# Fitting a helical minibinder to an acidic face of lumazine synthase

A protein surface rich in loops and carboxylates is comfortable in water. To occupy it, a binder must compensate for the water it displaces from charged groups and exposed backbone, while making use of the few nonpolar patches on offer. That is the problem at this site on 6,7-dimethyl-8-ribityllumazine synthase from Cupriavidus pinatubonensis.

Target sequence: MDHGFYPSNLDGEGLRIGIVQARFNEPVCAELLEACVAELEKLGVEGEDTLVVTVPGALEVPLALQKMAESGQFDALVALGAVVRGETYHFELVSNESGAGITRVGLDFNMPVANGILTVDTDEQAHARTREKGRDCARAAVEMANLVVALDSLRDQEDEEDEDDDE

Starting binder, 94 residues: HSEEERKKLDKEFIEMIQGFVKHRKKIKKPLRREIGKAVRDVAEETADTLSEEERRRKMDKVRKAGVKKMNKILKVLMIKQEKKIRAKLEEIRQ

In silico complex, binder last:
């Protein structure tokens, strides 16, 4: 029996993407950003439709994401950063709390958020993963932005609402 | 439906959904540009008369109002598109 299959949609044209980049470990984060932005461009997201802001570290990422989601100006968000066990005081705390915060923003605001915060043991591991991770985050952001709209179109309407002017 | 008819209907359904997503993006982009312009106009009109904090609050108010209007337009579009999707699904099931 064949199951139904909706193919992924990587068409970035018309999408507006917000990126929150943590500044801790700037060389790694610069590589992540470069790869992410390059891939967004390849997928058709125009440079004027990509906004990058920076924050000090991974723990500050979720609040910035929340502000972007609240603005109503983005179709998907990306978090970029690095948490390195040997260099990050309280590694587990930072990794778990930033990840949980990112997930919560996405679910609370119905906003796709690609989590590109690397959690690794060494700088060498971080650098080895920047290009693939940045690219994968861009693809995930675009795919999920399109998928959420497609899925929203399939749900039943709860209150068959007509157009009206709420004040 | 025959296997070939089923495959054709499935392809049509997928193409309809993808076109639907593309159409929403086409509607949304100019509405966002409109919001941006309205916010910039407020910033320019108040540059000489309001403090930076007062200007920021007024700009935020204009932005929020524009987003609310955009979301209302998109909601109407989504309702119409959902009805088309249901009709296509019923056709496929027959």
């Amino acid at each position: 029996m064949d199951h139904g299959f909706y193919p992924s949609n990587l068409d970035g044209e018309g999408l507006r993407i917000g990126i929150v980049q943590a500044r801790f470990n700037e060389p790694v984060c610069a590589e992540l950003l470069e790869a992410c932005v390059a891939e967004l461009e390849k997928l058709g997201v125009e440079g004027e439709d990509t906004l990058v802001v920076t924050v000090p570290g991974a723990l500050e990422v979720p609040l910035a994401l929340q502000k972007m989601a609240e603005s109503g100006q983005f179709d998907a968000l990306v978090a970029l950063g690095a948490v390195v066990r040997g260099e990050t005081y309280h590694f587990e705390l930072v990794s778990n709390e930033s990840g949980a915060g990112i997930t919560r923003v996405g679910l609370d605001f119905n906003m796709p958020v690609a989590n590109g915060i690397l959690t690794v043991d060494t700088d060498e591991q971080a650098h080895a993963r920047t290009r693939e991770k940045g690219r994968d985050c861009a693809r995930a952001a675009v795919e999920m932005a399109n998928l959420v709209v497609a899925l929203d179109s399939l749900r039943d309407q709860e209150d068959e609402e007509d157009e009206d002017d709420d004040e | 439906h025959s296997e070939e008819e089923r495959k054709k209907l499935d392809k049509e359904f997928i193409e309809m959904i993808q076109g639907f997503v593309k159409h929403r993006k086409k509607i949304k982009k100019p509405l966002r540009r409109e919001i941006g312009k309205a916010v910039r106009d407020v910033a320019e009109e108040t540059a000489d008369t309001l403090s930076e904090e007062e200007r920021r609050r007024k700009m935020d108010k204009v932005r929020k109002a524009g987003v609310k209007k955009m979301n209302k337009i998109l909601k109407v579009l989504m309702i119409k598109q959902e009805k088309k999707i249901r009709a296509k699904l019923e056709e496929i099931r027959q």

All structures and outcomes here are computed predictions, and real binding may differ. Mutations are always in the binder, and each mutant is compared with the parent, the best design so far.

## Phe20Ala/Lys29Gln/Arg32Phe/Arg86Lys

On the binder's first helix, Phe20 grazes target Ser153, Lys29 pairs with target Glu46 and Asp49, and Arg32 with target Asp75. On the second, Arg86 pairs with target Asp156. Carrying these mutations, the modelled complex appears about as stable as the parent's.

Gln29 hydrogen-bonds to target Asp49 and Phe32 rests against target Arg16 and Gln73, perhaps offsetting the lost salt bridges. Lys86 keeps its partner. The parent stays.

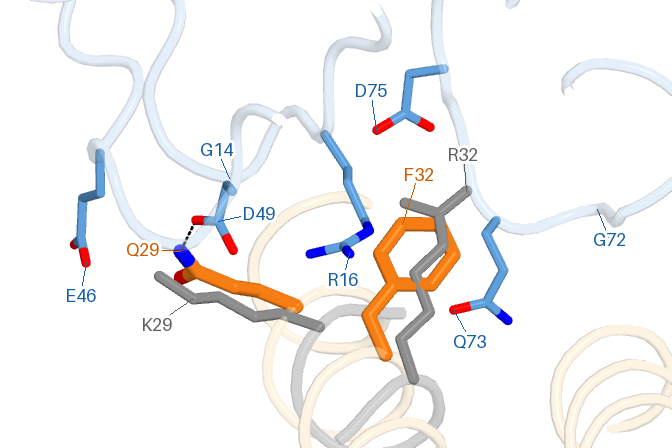
Arg32Phe and Lys29Gln near target Arg16, Asp49 and Asp75, with old side chains gray, new ones orange and target residues blue. Throughout, dashed lines are the polar contacts of just the one model drawn; only those that persist from model to model count as bonds in the text.

## Val21Phe/Arg24Val/Lys75Arg/Met78Tyr

Val21 and Arg24 meet a target helix at Val149, Met78 covers target Asp152 and Ser153, and Lys75 has no lasting partner. This mutant is predicted to bind far less strongly than the parent.

No reliable binding arrangement emerges. Phenylalanine may be too bulky for valine's place, but any of the mutations could contribute.

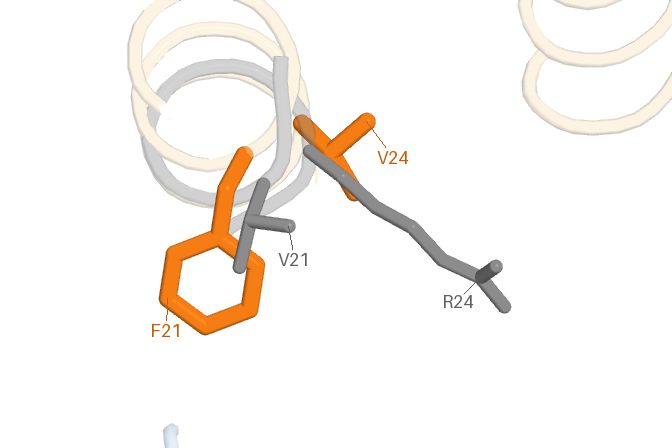
Val21Phe and Arg24Val, with the parent overlaid on the new pose and no target residue close enough to draw.

## Ile14Tyr/Lys25Ala/Val67Gln

Ile14 touches target Pro7, and Val67 target Gly72. Lys25 bonds to target Asp11, Asn146 and nearby loop backbone. If you make these mutations, predicted binding drops sharply.

The binder cannot be placed with confidence. A plausible cause is that alanine replaces none of lysine's polar bonds.

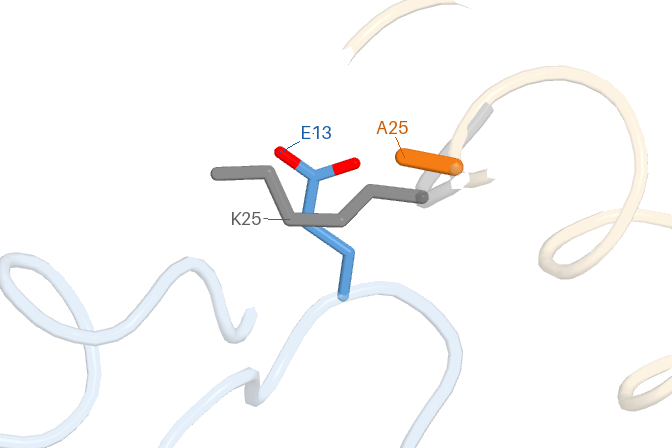
Lys25Ala near target Glu13, with the parent overlaid on the new pose.

## Ile14Tyr/Lys72Glu/Met78Val

Ile14 lies on target Pro7, Met78 on target Asp152 and Ser153, and Lys72 skims the target's acidic tail. After these mutations, the binder is expected to bind much as before.

Tyr14 hydrogen-bonds to the backbone of target Phe5, possibly balancing Val78's reduced packing and Glu72's approach to the like charge of target Asp162. None is kept.

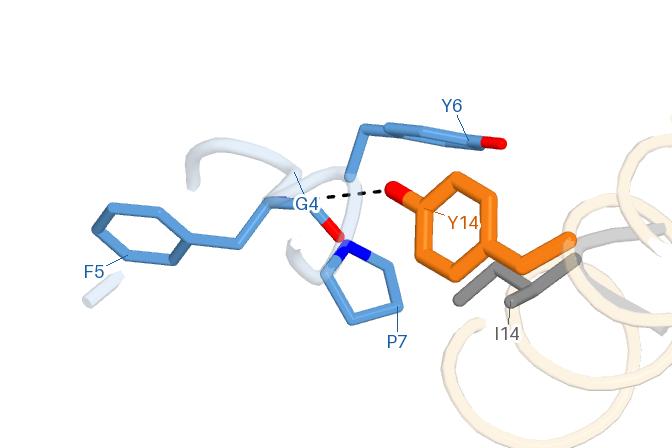
Ile14Tyr beside target Phe5, Tyr6 and Pro7.

## Glu82Gln

Glu82, on the second helix, only brushes target Ser153, Arg155 and Gln157. The mutant's predicted affinity rises far above the parent's.

Gln82 hydrogen-bonds to the backbone of target Asp152 and settles against target Ser153 and Gln157. The likely benefit is twofold: the amide can donate a hydrogen bond, which a carboxylate cannot, and a negative charge leaves an acidic neighborhood. This mutant becomes the parent.

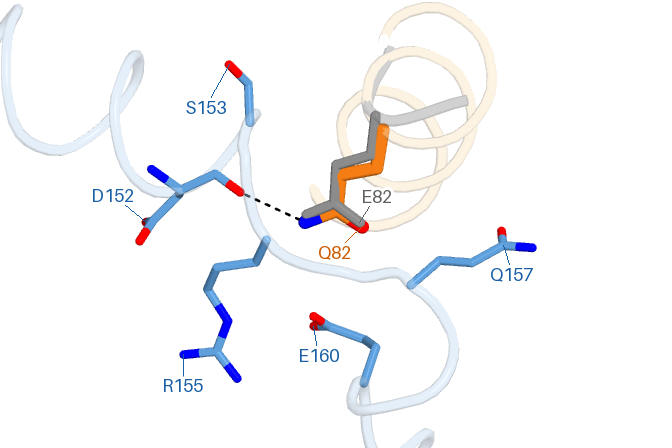
Glu82Gln among target Asp152, Ser153 and Gln157.

## Lys29Gln/Arg40Lys/Arg63Met

Lys29 pairs with target Glu46, Arg63 touches target Gln73, and Arg40 has no regular partner. The mutated sequence is predicted to bind about as tightly as the parent, which stays.

Gln29 hydrogen-bonds to target Glu46 and Asp49, apparently a fair trade for a salt bridge, while Met63 preserves the old contact.

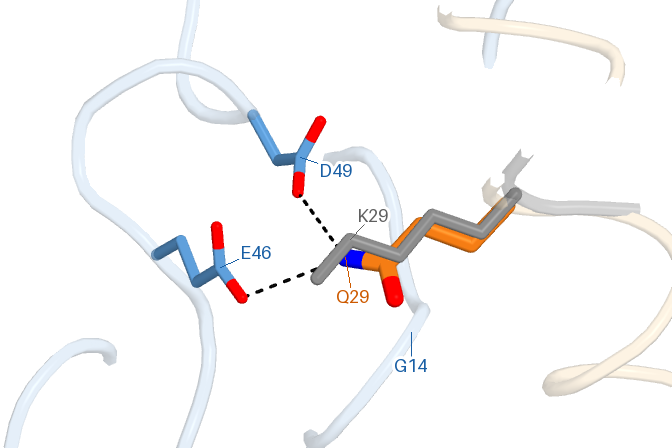
Lys29Gln with target Gly14, Glu46 and Asp49.

## Glu4Ala/Lys25Arg/Arg32Met/Arg63Met

Lys25 and Arg32 form salt bridges with target Asp11 and Asp75, respectively. Arg63 touches target Gln73, and Glu4 is uninvolved. With these mutations, the modelled complex appears much less stable.

Both methionines touch target Gln73, but Met32 cannot form a salt bridge. Arg25 retains lysine's partners, yet Phe20 loses its packing. The missing charge or the bulkier arginine could be responsible.

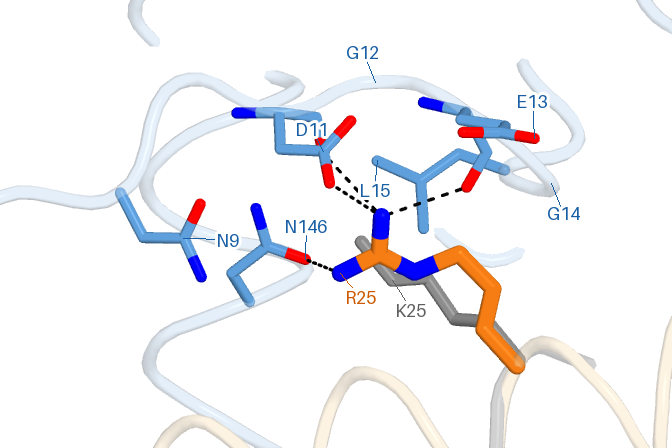
Lys25Arg with target Asp11, Glu13 and Asn146.

## Val21Leu/Lys25His/Ile85His

Val21 nestles against target Asn146, Val149 and Ala150, Lys25 holds target Asp11, and Ile85 covers target Ser153 and Leu154. Computed binding is much weaker than the parent's.

Leu21 and His85 each keep only part of the old packing. His25, shorter than lysine and mostly neutral, loses the polar bonds, which may be the larger cost.

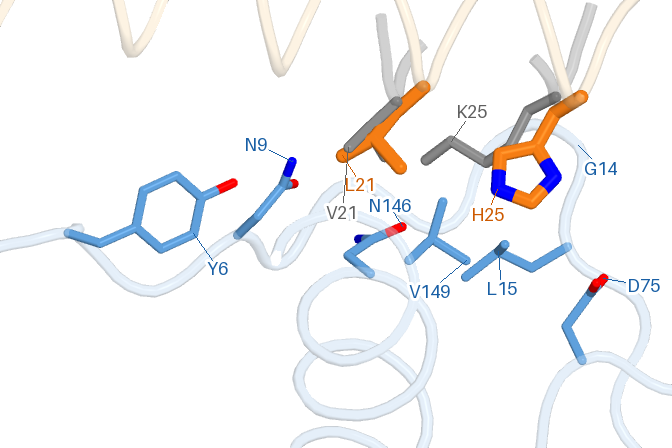
Lys25His and Val21Leu near target Gly14, Leu15, Asn146 and Val149.

## Phe13Leu

Phe13, on the first helix, leans on target Leu154. Swap it for leucine and predicted binding stays put.

Leu13 makes no lasting contact, suggesting that the ring's contribution is dispensable. The parent is unchanged.

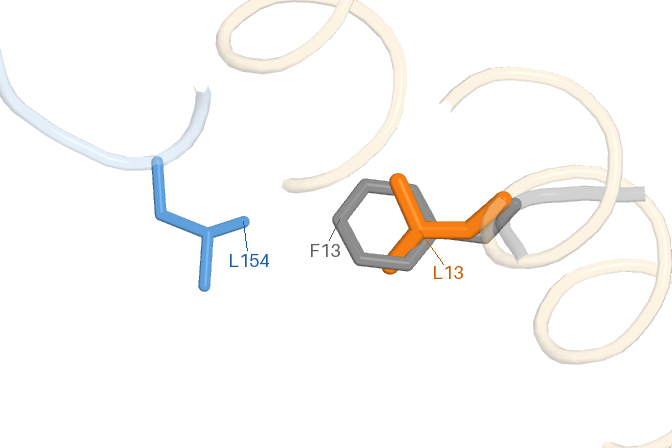
Phe13Leu beside target Leu154.

## Arg32Thr/Lys75His/Gln82Tyr

Arg32 pairs with target Asp75, Lys75 with target Asp162, and Gln82 bonds to the backbone of target Asp152. After these mutations, the binder is expected to bind more loosely.

Thr32 touches target Arg16, His75 bonds to target Gln157's backbone, and Tyr82 lies along target Leu154 to Asp156. These contacts apparently cannot repay the lost salt bridges and glutamine's hydrogen bond.

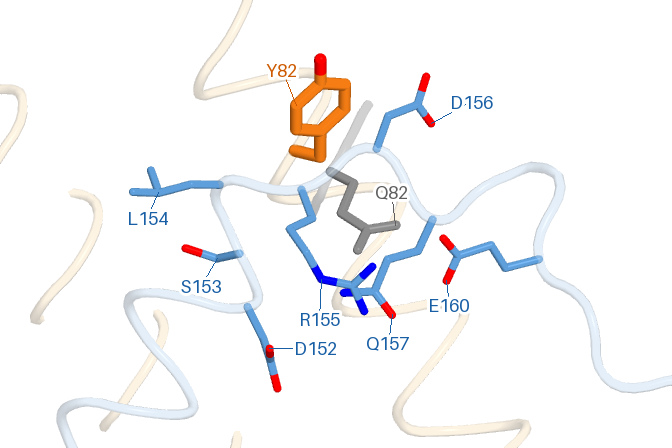
Gln82Tyr along target Asp152 to Gln157.

## Arg86Tyr

Arg86 forms a salt bridge with target Asp156. The mutant's predicted affinity sinks below the parent's.

Tyr86 hydrogen-bonds to the target backbone from Leu154 to Asp156, so added bonds do not guarantee a gain. Lost positive charge may matter more than the specific bridge, which disappears harmlessly in other mutants.

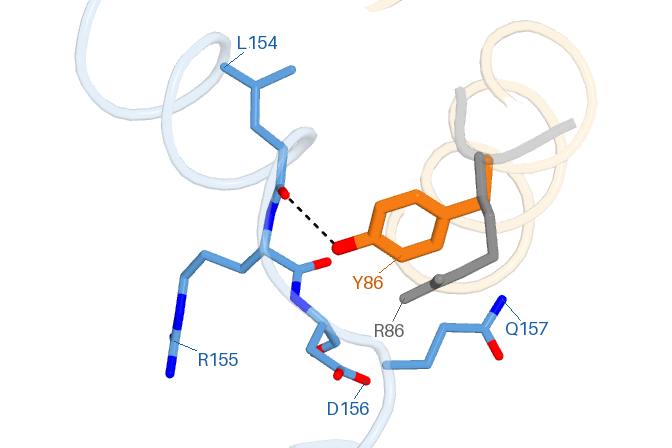
Arg86Tyr with target Leu154, Arg155 and Asp156.

## Gly36Asp/Val67Ile/Leu89Arg

Val67 touches target Gly72, while Gly36 and Leu89 lack consistent partners. The sequence containing these mutations is predicted to bind more tightly, and becomes the parent.

Asp36 forms a salt bridge with target Arg16, despite sitting near target Glu48. Ile67 keeps valine's contact, and Arg89 grazes target Leu154. The new charge pair may help, though its share cannot be separated.

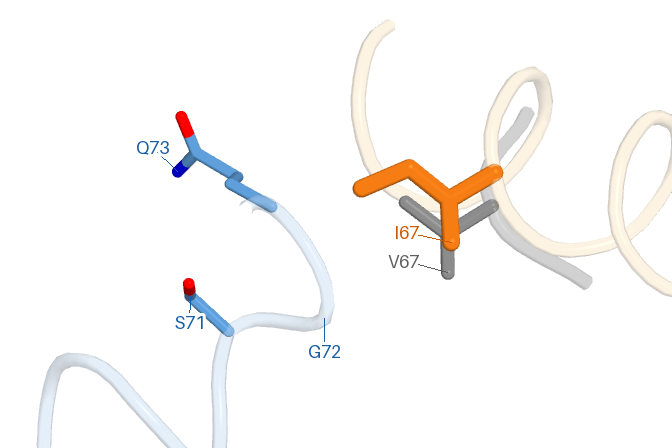
Val67Ile beside target Ser71, Gly72 and Gln73.

## Lys29Gln/Arg32Phe/Ile79Lys

Lys29 pairs with target Glu13 and Glu46, Arg32 with target Asp75, and Ile79 touches target Gln157. Carrying these mutations, the modelled complex appears about as stable as before, so the parent stays.

Gln29's hydrogen bonds and Phe32's packing against target Arg16 and Gln73 again seem to substitute for salt bridges. Lys79 reaches the backbone of target Glu163.

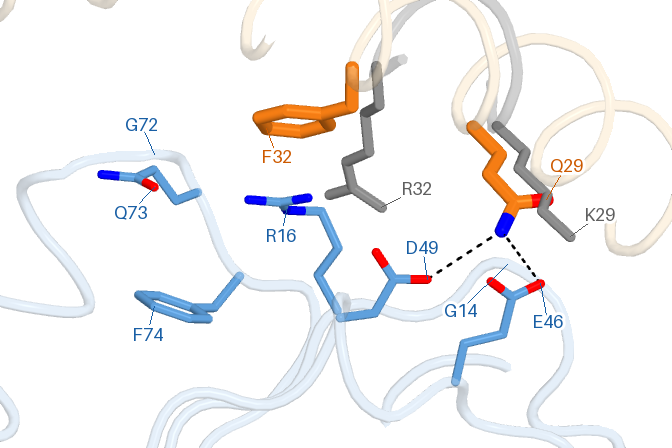
Arg32Phe and Lys29Gln near target Arg16, Glu46, Asp49 and Gln73.

## Asp10Met/Phe13Leu/Ile79Lys/Ile85Thr

Phe13 and Ile85 both touch target Leu154, Ile79 meets target Gln157, and Asp10 is unpartnered. This mutant is predicted to bind slightly more strongly, and all four mutations carry forward.

Lys79 pairs with target Glu161, and Thr85 hydrogen-bonds to the backbone of target Ser153. Met10 and Leu13 make only glancing contact. The new polar bonds and a more positive net charge may each help.

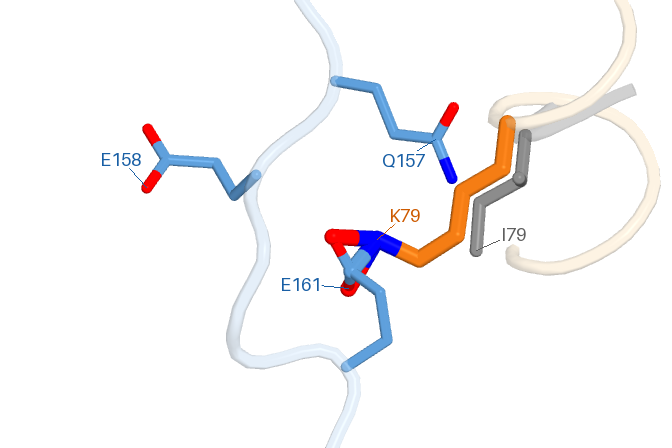
Ile79Lys with target Gln157, Glu158 and Glu161.

## Val21Gln

Val21 sits against target Asn146, Val149 and Ala150. If you put glutamine here, predicted binding hardly moves.

Gln21 hydrogen-bonds to target Tyr6, Asn9 and the backbone of Asn146, plausibly compensating for lost nonpolar packing. Valine is retained.

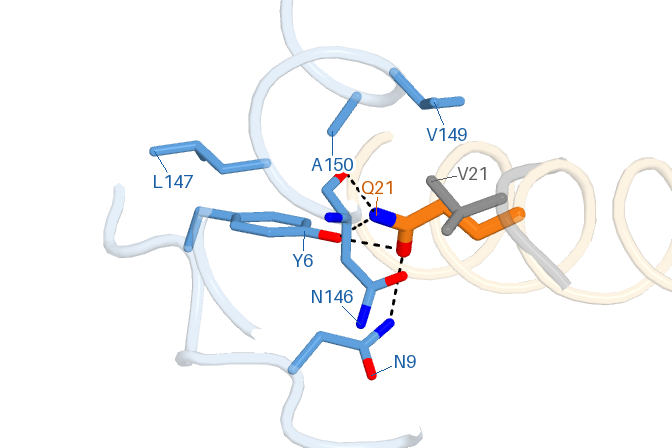
Val21Gln among target Tyr6, Asn9, Asn146 and Val149.

## Lys29Ala/Arg32Gln/Asp60Asn/Arg86Lys

Lys29 engages target Glu13 and Glu46, and Arg32 target Asp75. Arg86 now only skims target Asp156, and Asp60 is uninvolved. After these mutations, the binder is expected to hold more loosely.

Ala29 scarcely reaches target Gly14, Gln32 merely touches target Arg16, and contacts at the other two positions are unchanged. The likely cost is giving up salt bridges with little in their place.

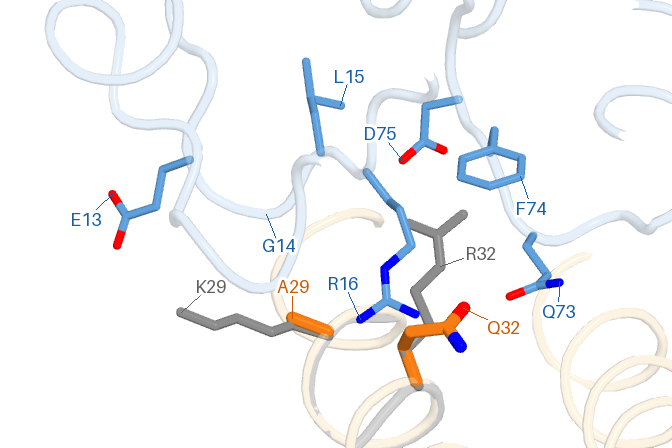
Arg32Gln and Lys29Ala near target Glu13, Gly14, Arg16 and Asp75.

## Arg89Leu

In this parent, Arg89 pairs with target Asp156 and bonds to the backbone of target Leu154. The mutant's computed affinity stays roughly level.

Leu89 loses both bonds, so the contacts do not readily explain the tie. Arginine stays.

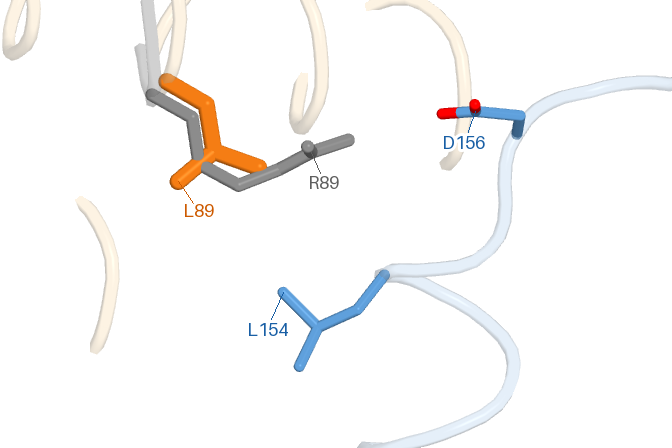
Arg89Leu beside target Leu154 and Asp156.

## Phe20Ala/Lys25Arg/Arg32Met

Phe20 covers target Val149 and Ser153, Lys25 links target Asp11 and Asn146, and Arg32 pairs with target Asp75. This sequence is predicted to bind less tightly.

Ala20 gives up most of the packing, Arg25 keeps target Asp11 but releases Asn146, and Met32 touches only target Arg16. All three losses may contribute.

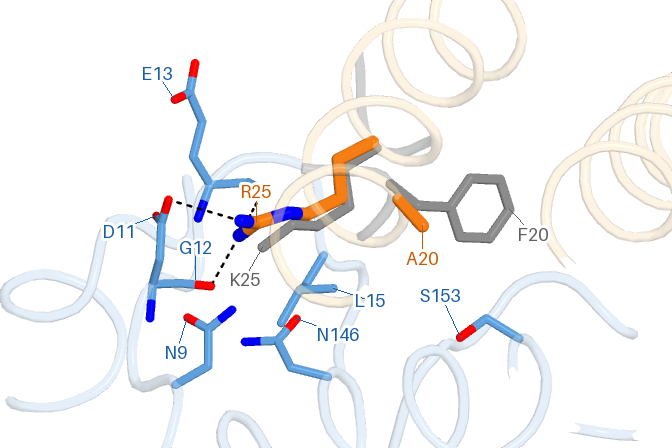
Lys25Arg and Phe20Ala with target Asp11, Asn146 and Ser153.

## Ile14Met/Ile67Gln/Gln81Ser

Ile14 brushes target Phe5 to Pro7, Ile67 rests on target Gln73, and Gln81 grazes target Ser153. With these mutations, the modelled complex appears about as stable as the parent's.

Met14 lies against target Phe5 and Tyr6, Gln67 bonds to the backbone of target Ser71 and Gly72, and Ser81 remains peripheral. The new bonds may only repay the cost of shedding water. The parent stays.

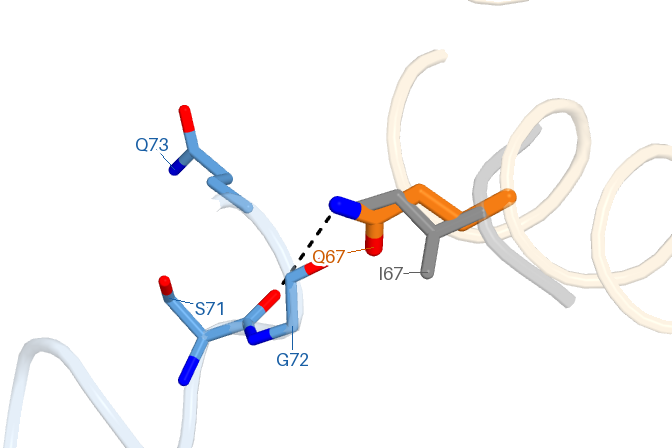
Ile67Gln beside target Ser71, Gly72 and Gln73.

## What this target wants

The best design combines Asp10Met/Phe13Leu/Gly36Asp/Val67Ile/Ile79Lys/Glu82Gln/Ile85Thr/Leu89Arg and is predicted to bind far better than the start.

Final sequence: HSEEERKKLMKELIEMIQGFVKHRKKIKKPLRREIDKAVRDVAEETADTLSEEERRRKMDKVRKAGIKKMNKILKVLMKKQQKKTRAKREEIRQ

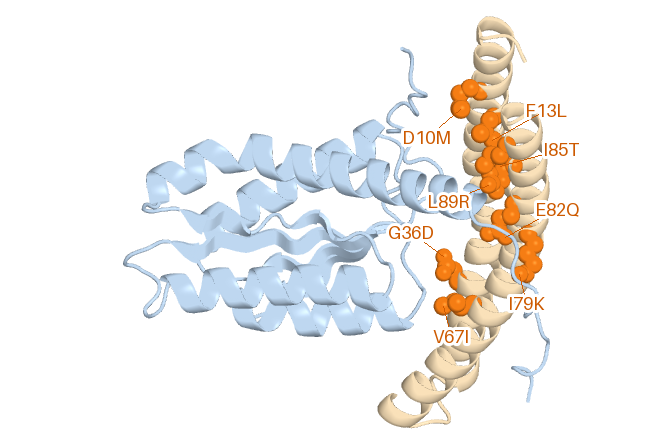
The final complex, with the target pale blue, the binder pale orange and side chains that differ from the start as orange spheres.

On the first helix, the predictions favor a nonpolar patch of Ile17, Phe20 and Val21 against target Val149 and Ala150, next to Lys25 linking target Asp11 and Asn146. Every mutant that replaces Lys25, or puts leucine or phenylalanine at binder position 21, fares worse, although each also carries other mutations. Glutamine at 21 is tolerated.

Farther along, they favor complementary charges: Lys28, Lys29, Arg32 and Arg33 facing target carboxylates, and Asp36 facing target Arg16. Gln29 with Phe32 is an acceptable alternative, whereas mutants with methionine, threonine or glutamine at 32 all lose ground.

On the second helix, the clearest predicted preference is Gln82, a neutral hydrogen-bond donor for the backbone of target Asp152. Lys79 and Thr85 add polar contacts, with weaker evidence of benefit. Beside the target's acidic tail, the predictions favor keeping binder position 86 positive rather than aromatic, and avoiding a carboxylate at 82.